Substitutions in an antibody Fv against YtrA

The target is the HTH-type transcriptional repressor YtrA from Micromonospora.

Target sequence: MPRKPVYEQVVDDVTASIRSGTLKPGDKLPTIAELARQYSSSDNPIKRALWILDERGWIEVHQGKGSYVAPEPPA

Starting Fv, with the heavy chain (HC) and light chain (LC) each numbered sequentially: VH: QVQLVQSGAEVKKPGASVKVSCKAFGYTSTNYVAHWVRQAPGQGLEWVGWINMNNGYTRYAQKFQGRVTMTRDTSISTAYMELSRLRSDDTAVYYCARRLLTSDGRYFDYWGQGTMVTVSS VL: DIQMTQSPSSVSASVGDRVTIACQASQSIDDLLNWYQQRPGKAPQLLIYKADTLESGVPSRFSGSGSGTDFTLTINSLQPEDFATYYCQQVLSRPLTFGGGTKLEIK

Folding the sequences together gives this model.
């Protein structure tokens, strides 16, 4: 099976963590650098994943402050 | 062809609110984000915020947080922006613009004609 | 916030000229830069996205280049309809920010 792109892996993992309650509303996500290390990736796929999560309502991205689980994430 | 048509010009007093509409013609899908951008007379472009037409989620520029509310009515393909506690420096043309959720790029491919909002005492 | 600095703020040119407009980001934005044209009294229109990709229907005399912090819009063989204000826009992060604009005037 071909591997998923890193950005899909990050989106799937973060959404699963929010759904399971491992990540709770208001929790801060790891930094882009930390996520890049976790996924053995450059920064750009991580940035793409965070943009997707943000526009879908899972997180809120605040430049210079980090990314946080949204107050009312999707079900 | 796709067209975004905005509501007409508004004249308001300080402290009032304004609600601008943006109706999409020629495109009935909700697979886009409606952005709001304003332009004060003789000035450049300033991003106000967005609403995801698919799920209703909103994001606002920090300077408008607490004064702006963006909503949608998908049954009529319309996005709304309401700005409250108006002051004279809110005088601007307010544009809506579309960004497709399915595009690989992050760009505004269609813009409304703009709505002039004038705030004067 | 990512600041976008355009230069020059205005330029005077003749039909047939080649014009170059610069845009500089306060930090790297990779290729996440767009260019818009705004004619007087009209809404902006997309010209270029992802730094160098022409939107459908945009004449080939327009081109974009750059990556990171330094970007350029070039208009080859200027036409009368090209006299307008041009804005760059970064789309890496919120708030989405525009350059201050470059007004292209007929000489």
């Amino acid at each position: 099976m071909p591997r998923k792109p890193v950005y899909e892996q990050v989106v799937d993992d973060v959404t699963a963590s929010i759904r399971s309650g491992t990540l709770k509303p208001g929790d801060k996500l790891p930094t882009i650098a930390e996520l890049a290390r976790q996924y053995s990736s450059s920064d750009n796929p991580i940035k793409r994943a965070l943009w997707i999560l943000d526009e879908r309502g899972w997180i809120e991205v605040h430049q210079g402050k980090g990314s946080y689980v949204a107050p009312e994430p999707p079900a | 062809q796709v067209q975004l048509v905005q509501s007409g010009a508004e004249v308001k007093k300080p402290g009032a609110s304004v609600k601008v509409s943006c109706k999409a013609f020629g495109y009935t899908s909700t697979n886009y984000v409606a952005h709001w951008v304003r332009q004060a007379p003789g000035q450049g472009l300033e991003w106000v915020g967005w609403i995801n037409m698919n799920n209703g989620y909103t994001r606002y520029a920090q300077k408008f947080q607490g004064r702006v509310t963006m909503t949608r009515d998908t049954s009529i393909s319309t996005a709304y922006m309401e700005l409250s506690r108006l002051r004279s420096d809110d005088t601007a043309v307010y544009y809506c613009a579309r960004r497709l959720l399915t595009s690989d790029g992050r760009y505004f491919d269609y813009w409304g004609q703009g709505t002039m909002v004038t705030v004067s005492s | 916030d990512i600041q976008m600095t355009q230069s020059p703020s205005s330029v005077s040119a003749s039909v047939g000229d080649r014009v170059t407009i610069a845009c500089q980001a306060s930090q790297s934005i990779d290729d996440l830069l767009n260019w818009y044209q705004q004619r007087p009294g009209k809404a902006p229109q997309l010209l270029i996205y992802k730094a160098d990709t022409l939107e459908s229907g945009v004449p080939s005399r327009f081109s974009g280049s750059g990556s990171g912090t330094d970007f350029t819009l070039t208009i080859n063989s200027l036409q009368p309809e090209d006299f307008a204000t041009y804005y760059c826009q970064q789309v890496l992060s919120r708030p989405l920010t525009f350059g201050g604009g470059t007004k292209l005037e007929i000489k």

Every structure and every effect on binding described here is a computer prediction, not a measurement.

Round 1 makes the substitution LC S93Y in CDR-L3, and the variant ranks about level with the starting design. The serine only grazes target W51 and Q63, whereas the tyrosine rests against target K47 and Q63. Elsewhere, HC N55 loses a hydrogen bond to the backbone of target R56, and LC K50 comes near the like charge of target R48. Gains and losses may cancel, and the starting design remains the running best.

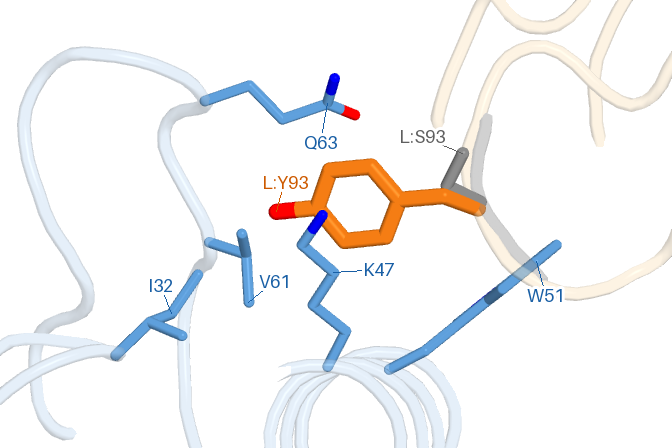
LC S93Y near target K47, W51 and Q63, with the old side chain in gray, the new one in orange and target residues in blue. These views use one predicted model apiece and draw its polar contacts as dashes; the text counts only contacts that most of the models share.

In round 2, LC D30E in CDR-L1 ranks lower. The aspartate lies against target N44 and hydrogen-bonds to it, but the glutamate variant cannot be placed reliably on the target. Since the charge is unchanged, the extra methylene group may spoil a contact that depends on length.

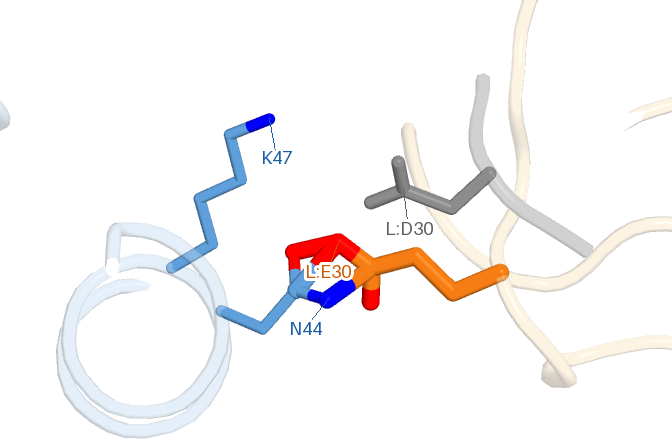
LC D30E beside target N44 and K47.

With LC S93K in round 3, the modelled interface deteriorates. The serine's light touch on target W51 and Q63 gives way to a complex too uncertain to interpret. Tyrosine is tolerated here, so charge is a likelier cause than bulk.

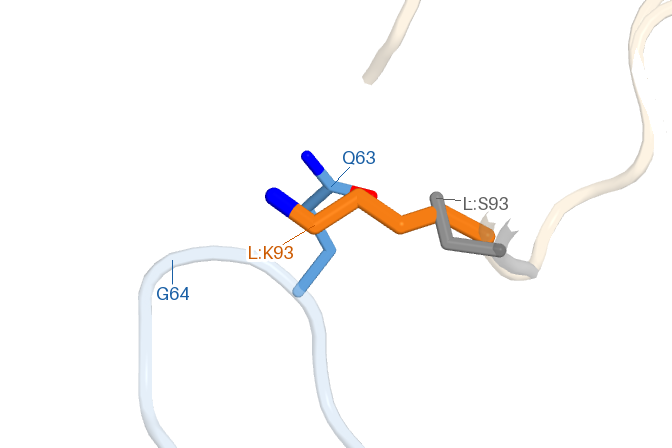
LC S93K, overlaid on the earlier pose, with target Q63 and G64.

Round 4 tests LC L96K in CDR-L3 and leaves the ranking essentially unchanged. The leucine's contact with target W51 is exchanged for a salt bridge to target E55. This appears to be an even trade between nonpolar packing and charge pairing, and the substitution is not kept.

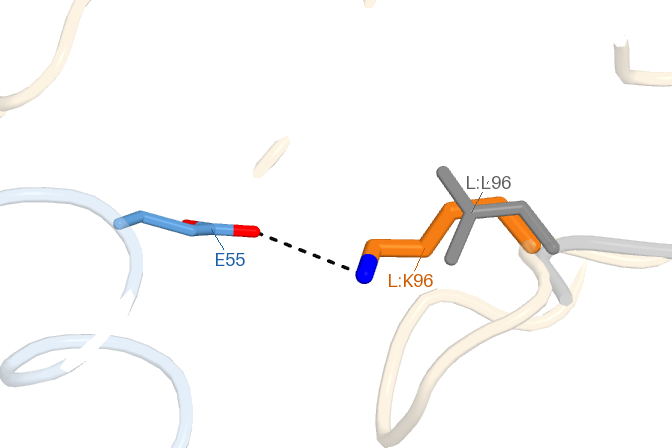
LC L96K with target E55, the old binder overlaid on the new pose.

Round 5 introduces HC V33L in CDR-H1, and the modelled interface improves greatly. Valine scarcely reaches target E55, while leucine, one carbon longer, settles against it. Glutamate has a nonpolar stem beneath its charged tip, and leucine plausibly fills a gap beside it. Other contacts shift too: HC D104 gains hydrogen bonds to target Y7 and R48, and target W51 now meets LC S93 in place of HC R106 and LC L96. This variant becomes the running best.

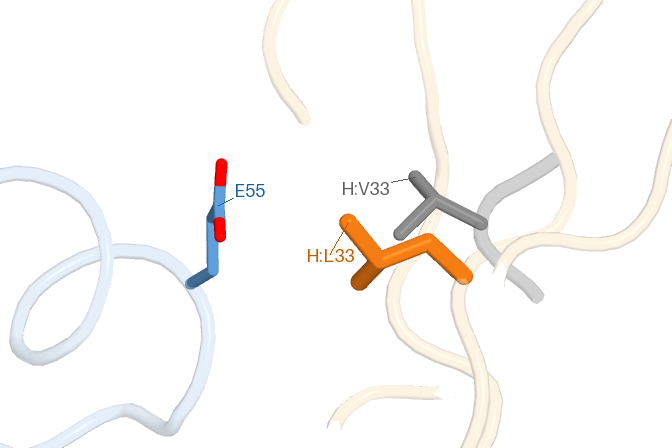
HC V33L next to target E55.

HC L33Q, in round 6, ranks far lower than the new running best. Where leucine fits against target E55, glutamine yields no dependable model of the complex. The two are broadly similar in size, which suggests that a polar amide suits the site poorly.

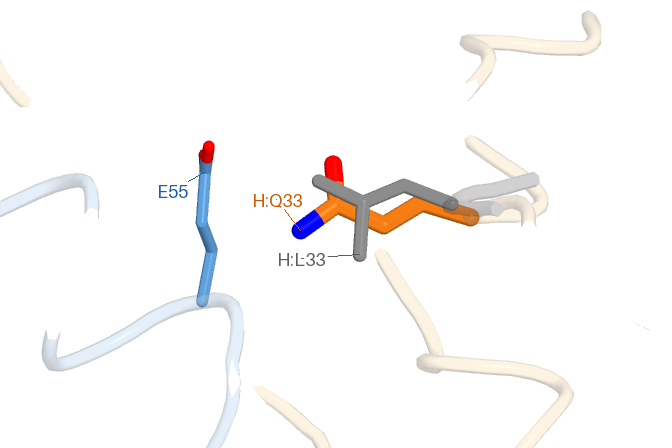
HC L33Q and target E55.

In round 7, HC R99N in CDR-H3 makes the modelled interface deteriorate. Arginine forms a salt bridge with target E55, but the short, neutral asparagine keeps no consistent contact. HC D104 also loses its hydrogen bond to target Y7 and its salt bridge to target R48, so the arginine may help position the loop as well as supply a charge.

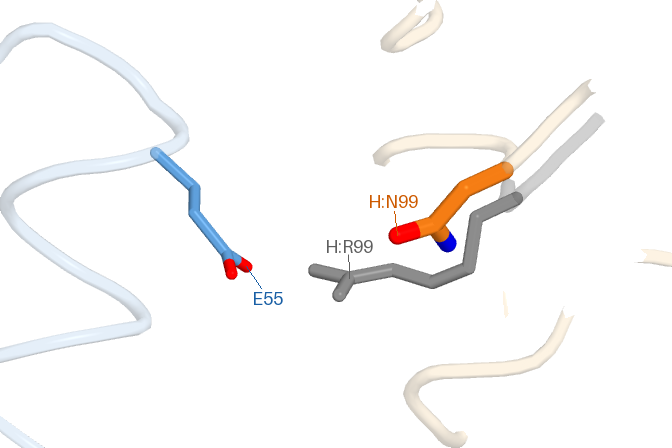
HC R99N shown with target E55.

Round 8 tries HC L33Y, which ranks far lower. Tyrosine retains the packing against target E55 and even adds a hydrogen bond to its backbone. However, HC L101 loses its contacts with target E55 and R56, and LC L92 parts from target N44. The large ring probably displaces its neighbors, at a cost that one new hydrogen bond cannot repay.

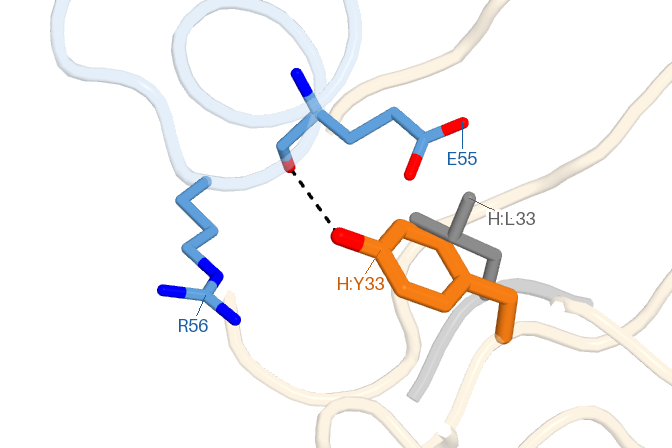
HC L33Y beside target E55 and R56.

Round 9 reverses a charge in CDR-L3 with LC R94E, and the modelled interface deteriorates sharply. The arginine leans on target W51, pairs with target D54 and makes a backbone hydrogen bond to target Q63. Glutamate keeps none of these and sits near the negative charge of target E55. Repulsion from this acidic stretch of helix is a likely explanation.

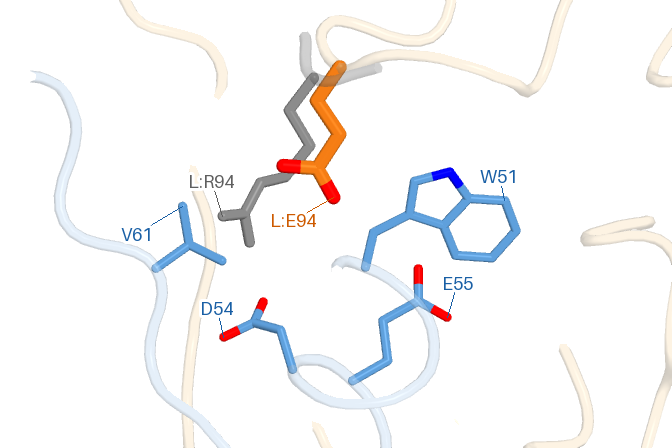
LC R94E among target W51, D54, E55 and V61.

In round 10, HC L33K ranks far below the running best. Leucine's packing on target E55 is replaced by an arrangement that cannot be modelled with confidence. Although lysine could in principle pair with that glutamate, confining a charged group in a snug site may cost more than the pairing returns.

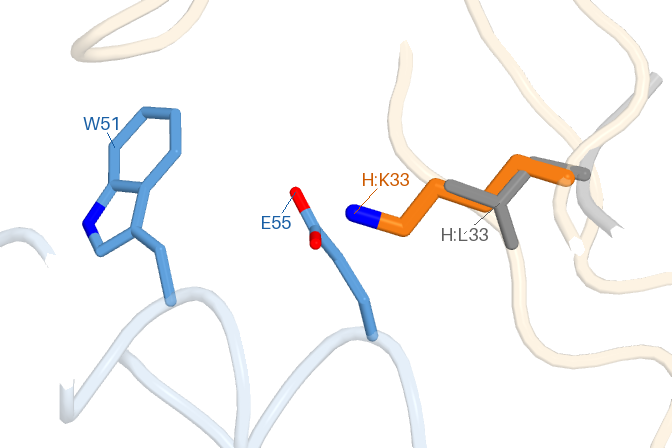
HC L33K, overlaid on the earlier pose, with target W51 and E55.

Round 11 makes HC W50N in CDR-H2, and the modelled interface deteriorates severely. Tryptophan lies against target E55, and with asparagine the Fv finds no trustworthy placement. The broad indole ring presumably supplies a surface that a small amide cannot.

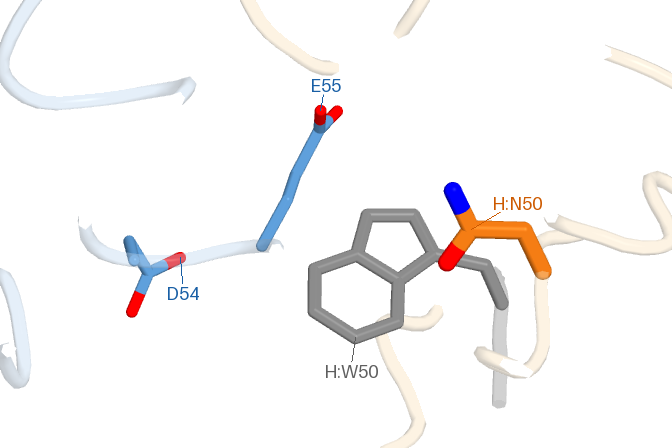
HC W50N near target D54 and E55.

LC R94N, in round 12, ranks about the same as the running best and is not carried forward. Asparagine still touches target W51 but gives up the salt bridge to target D54 and the hydrogen bond to target Q63. That salt bridge therefore seems dispensable, which supports reading round 9 as more than the loss of an ion pair.

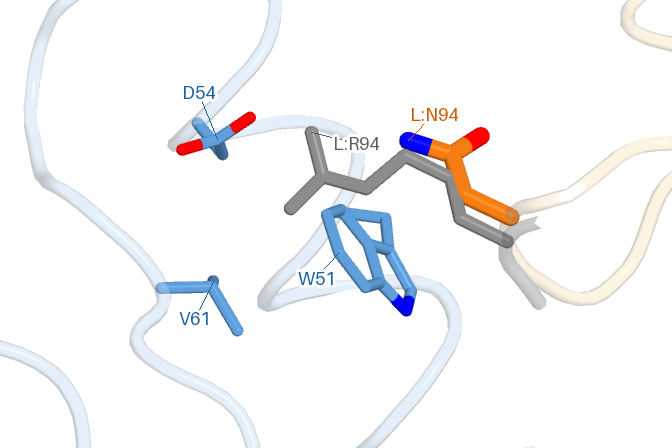
LC R94N with target W51, D54 and V61.

Round 13 brings HC Y57S in CDR-H2, and the variant ranks higher. Tyrosine rests on G57 in a loop of the target, whereas serine makes no lasting contact. The contacts do not explain the gain. The serine joins HC L33 in the running best.

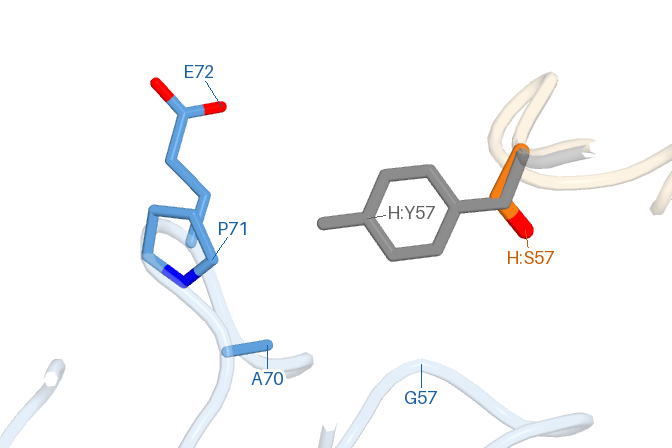
HC Y57S near target G57, A70, P71 and E72.

With LC R94W in round 14, the design ranks lower. Tryptophan keeps the contact with target W51 and adds one with target E55, but the salt bridge to target D54 disappears and LC S93 no longer packs against target W51. Because asparagine loses the same bridge without penalty, crowding by the ring is the more plausible cause.

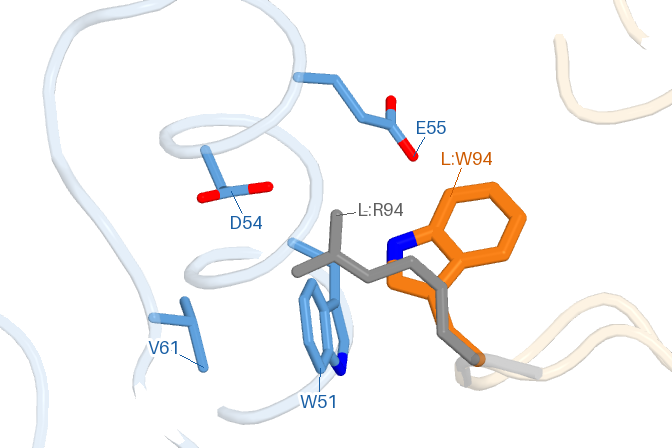
LC R94W among target W51, D54, E55 and V61.

Round 15 places LC S93K in the current running best, and the modelled interface deteriorates. Serine now sits against target W51, which the lysine only brushes. The result agrees with round 3, suggesting that a long, positive side chain suits this position in neither background.

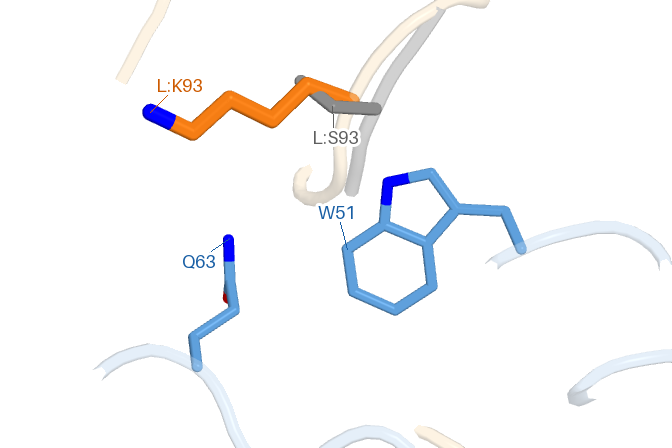
LC S93K beside target W51 and Q63.

In round 16, HC G105D in CDR-H3 improves the modelled interface. Glycine has no stable contact, while aspartate forms a salt bridge with target R48. Its neighbor HC D104 gives up a backbone hydrogen bond to that arginine and pairs with target R56, which also gains contacts from HC L101 and S103. Two adjacent carboxylates apparently let the loop engage both arginines at once. The substitution is added to the running best.

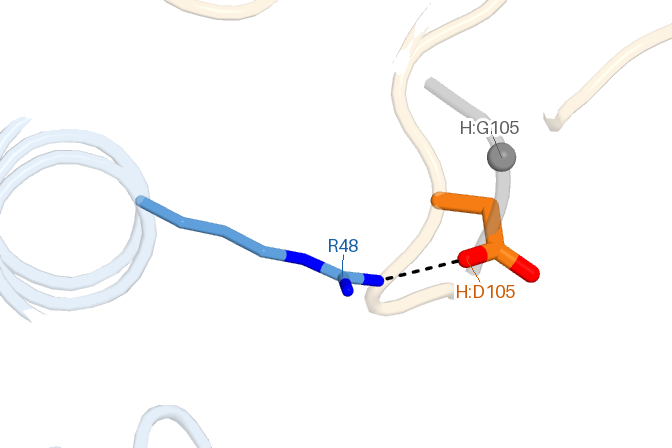
HC G105D and target R48.

Round 17 tests HC L101Y in the same loop, and it ranks lower. Leucine lies across target E55 and R56, but tyrosine keeps only the packing and backbone hydrogen bond with the latter. HC S103 loses its hydrogen bond to target R56, HC D105 its salt bridge to target R48, and HC R106 its packing against target E55. The larger ring seems to disturb the fit of the whole loop.

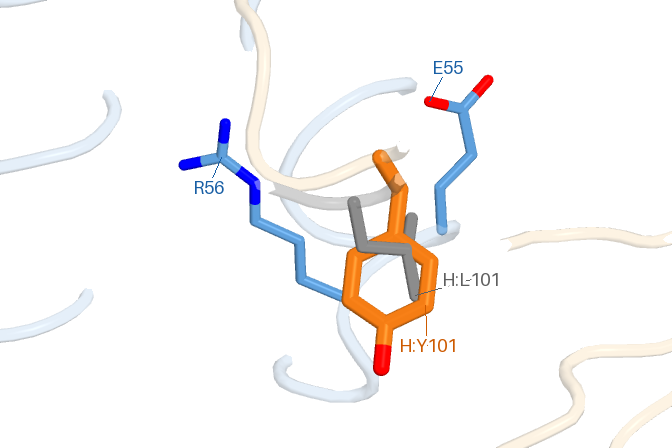
HC L101Y next to target E55 and R56.

The best design overall carries HC V33L, Y57S and G105D. It ranks far higher than the starting design, and its interface is predicted with confidence.

Final sequence: VH: QVQLVQSGAEVKKPGASVKVSCKAFGYTSTNYLAHWVRQAPGQGLEWVGWINMNNGSTRYAQKFQGRVTMTRDTSISTAYMELSRLRSDDTAVYYCARRLLTSDDRYFDYWGQGTMVTVSS VL: DIQMTQSPSSVSASVGDRVTIACQASQSIDDLLNWYQQRPGKAPQLLIYKADTLESGVPSRFSGSGSGTDFTLTINSLQPEDFATYYCQQVLSRPLTFGGGTKLEIK

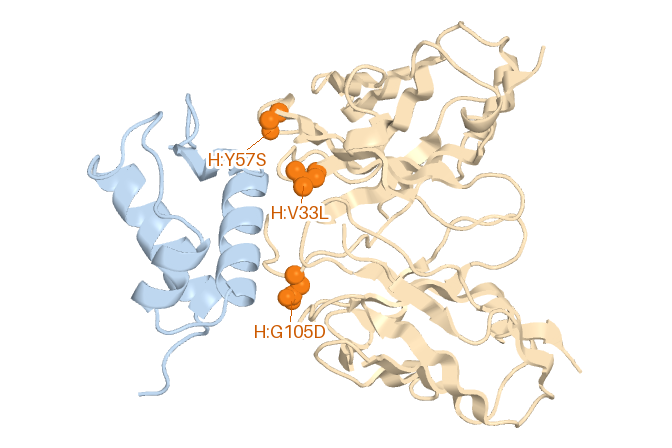
The whole final complex, with the target in pale blue, the binder in pale orange and the side chains changed by HC V33L, Y57S and G105D as orange spheres.

Against YtrA, the predictions favor a binder that closely surrounds target E55. Leucines at HC 33 and 101 and tryptophan at HC 50 provide the packing, while arginine at HC 99, accompanied by HC R106, answers the charge. They also favor aspartates at HC 104 and 105 facing target R56 and R48, and the short aspartate at LC 30 against target N44. Serine is preferred to tyrosine at HC 57, and beside target W51, LC 94 accepts either arginine or asparagine.

The predictions disfavor tyrosine in place of either of those leucines, a shorter, polar or charged residue at HC 33, and a small amide at HC 50 or 99. On the light chain, they count against glutamate at 30, lysine at 93, and glutamate or tryptophan at 94. An added contact is not enough in these models, and a side chain does best when its size and charge also suit the residues around it.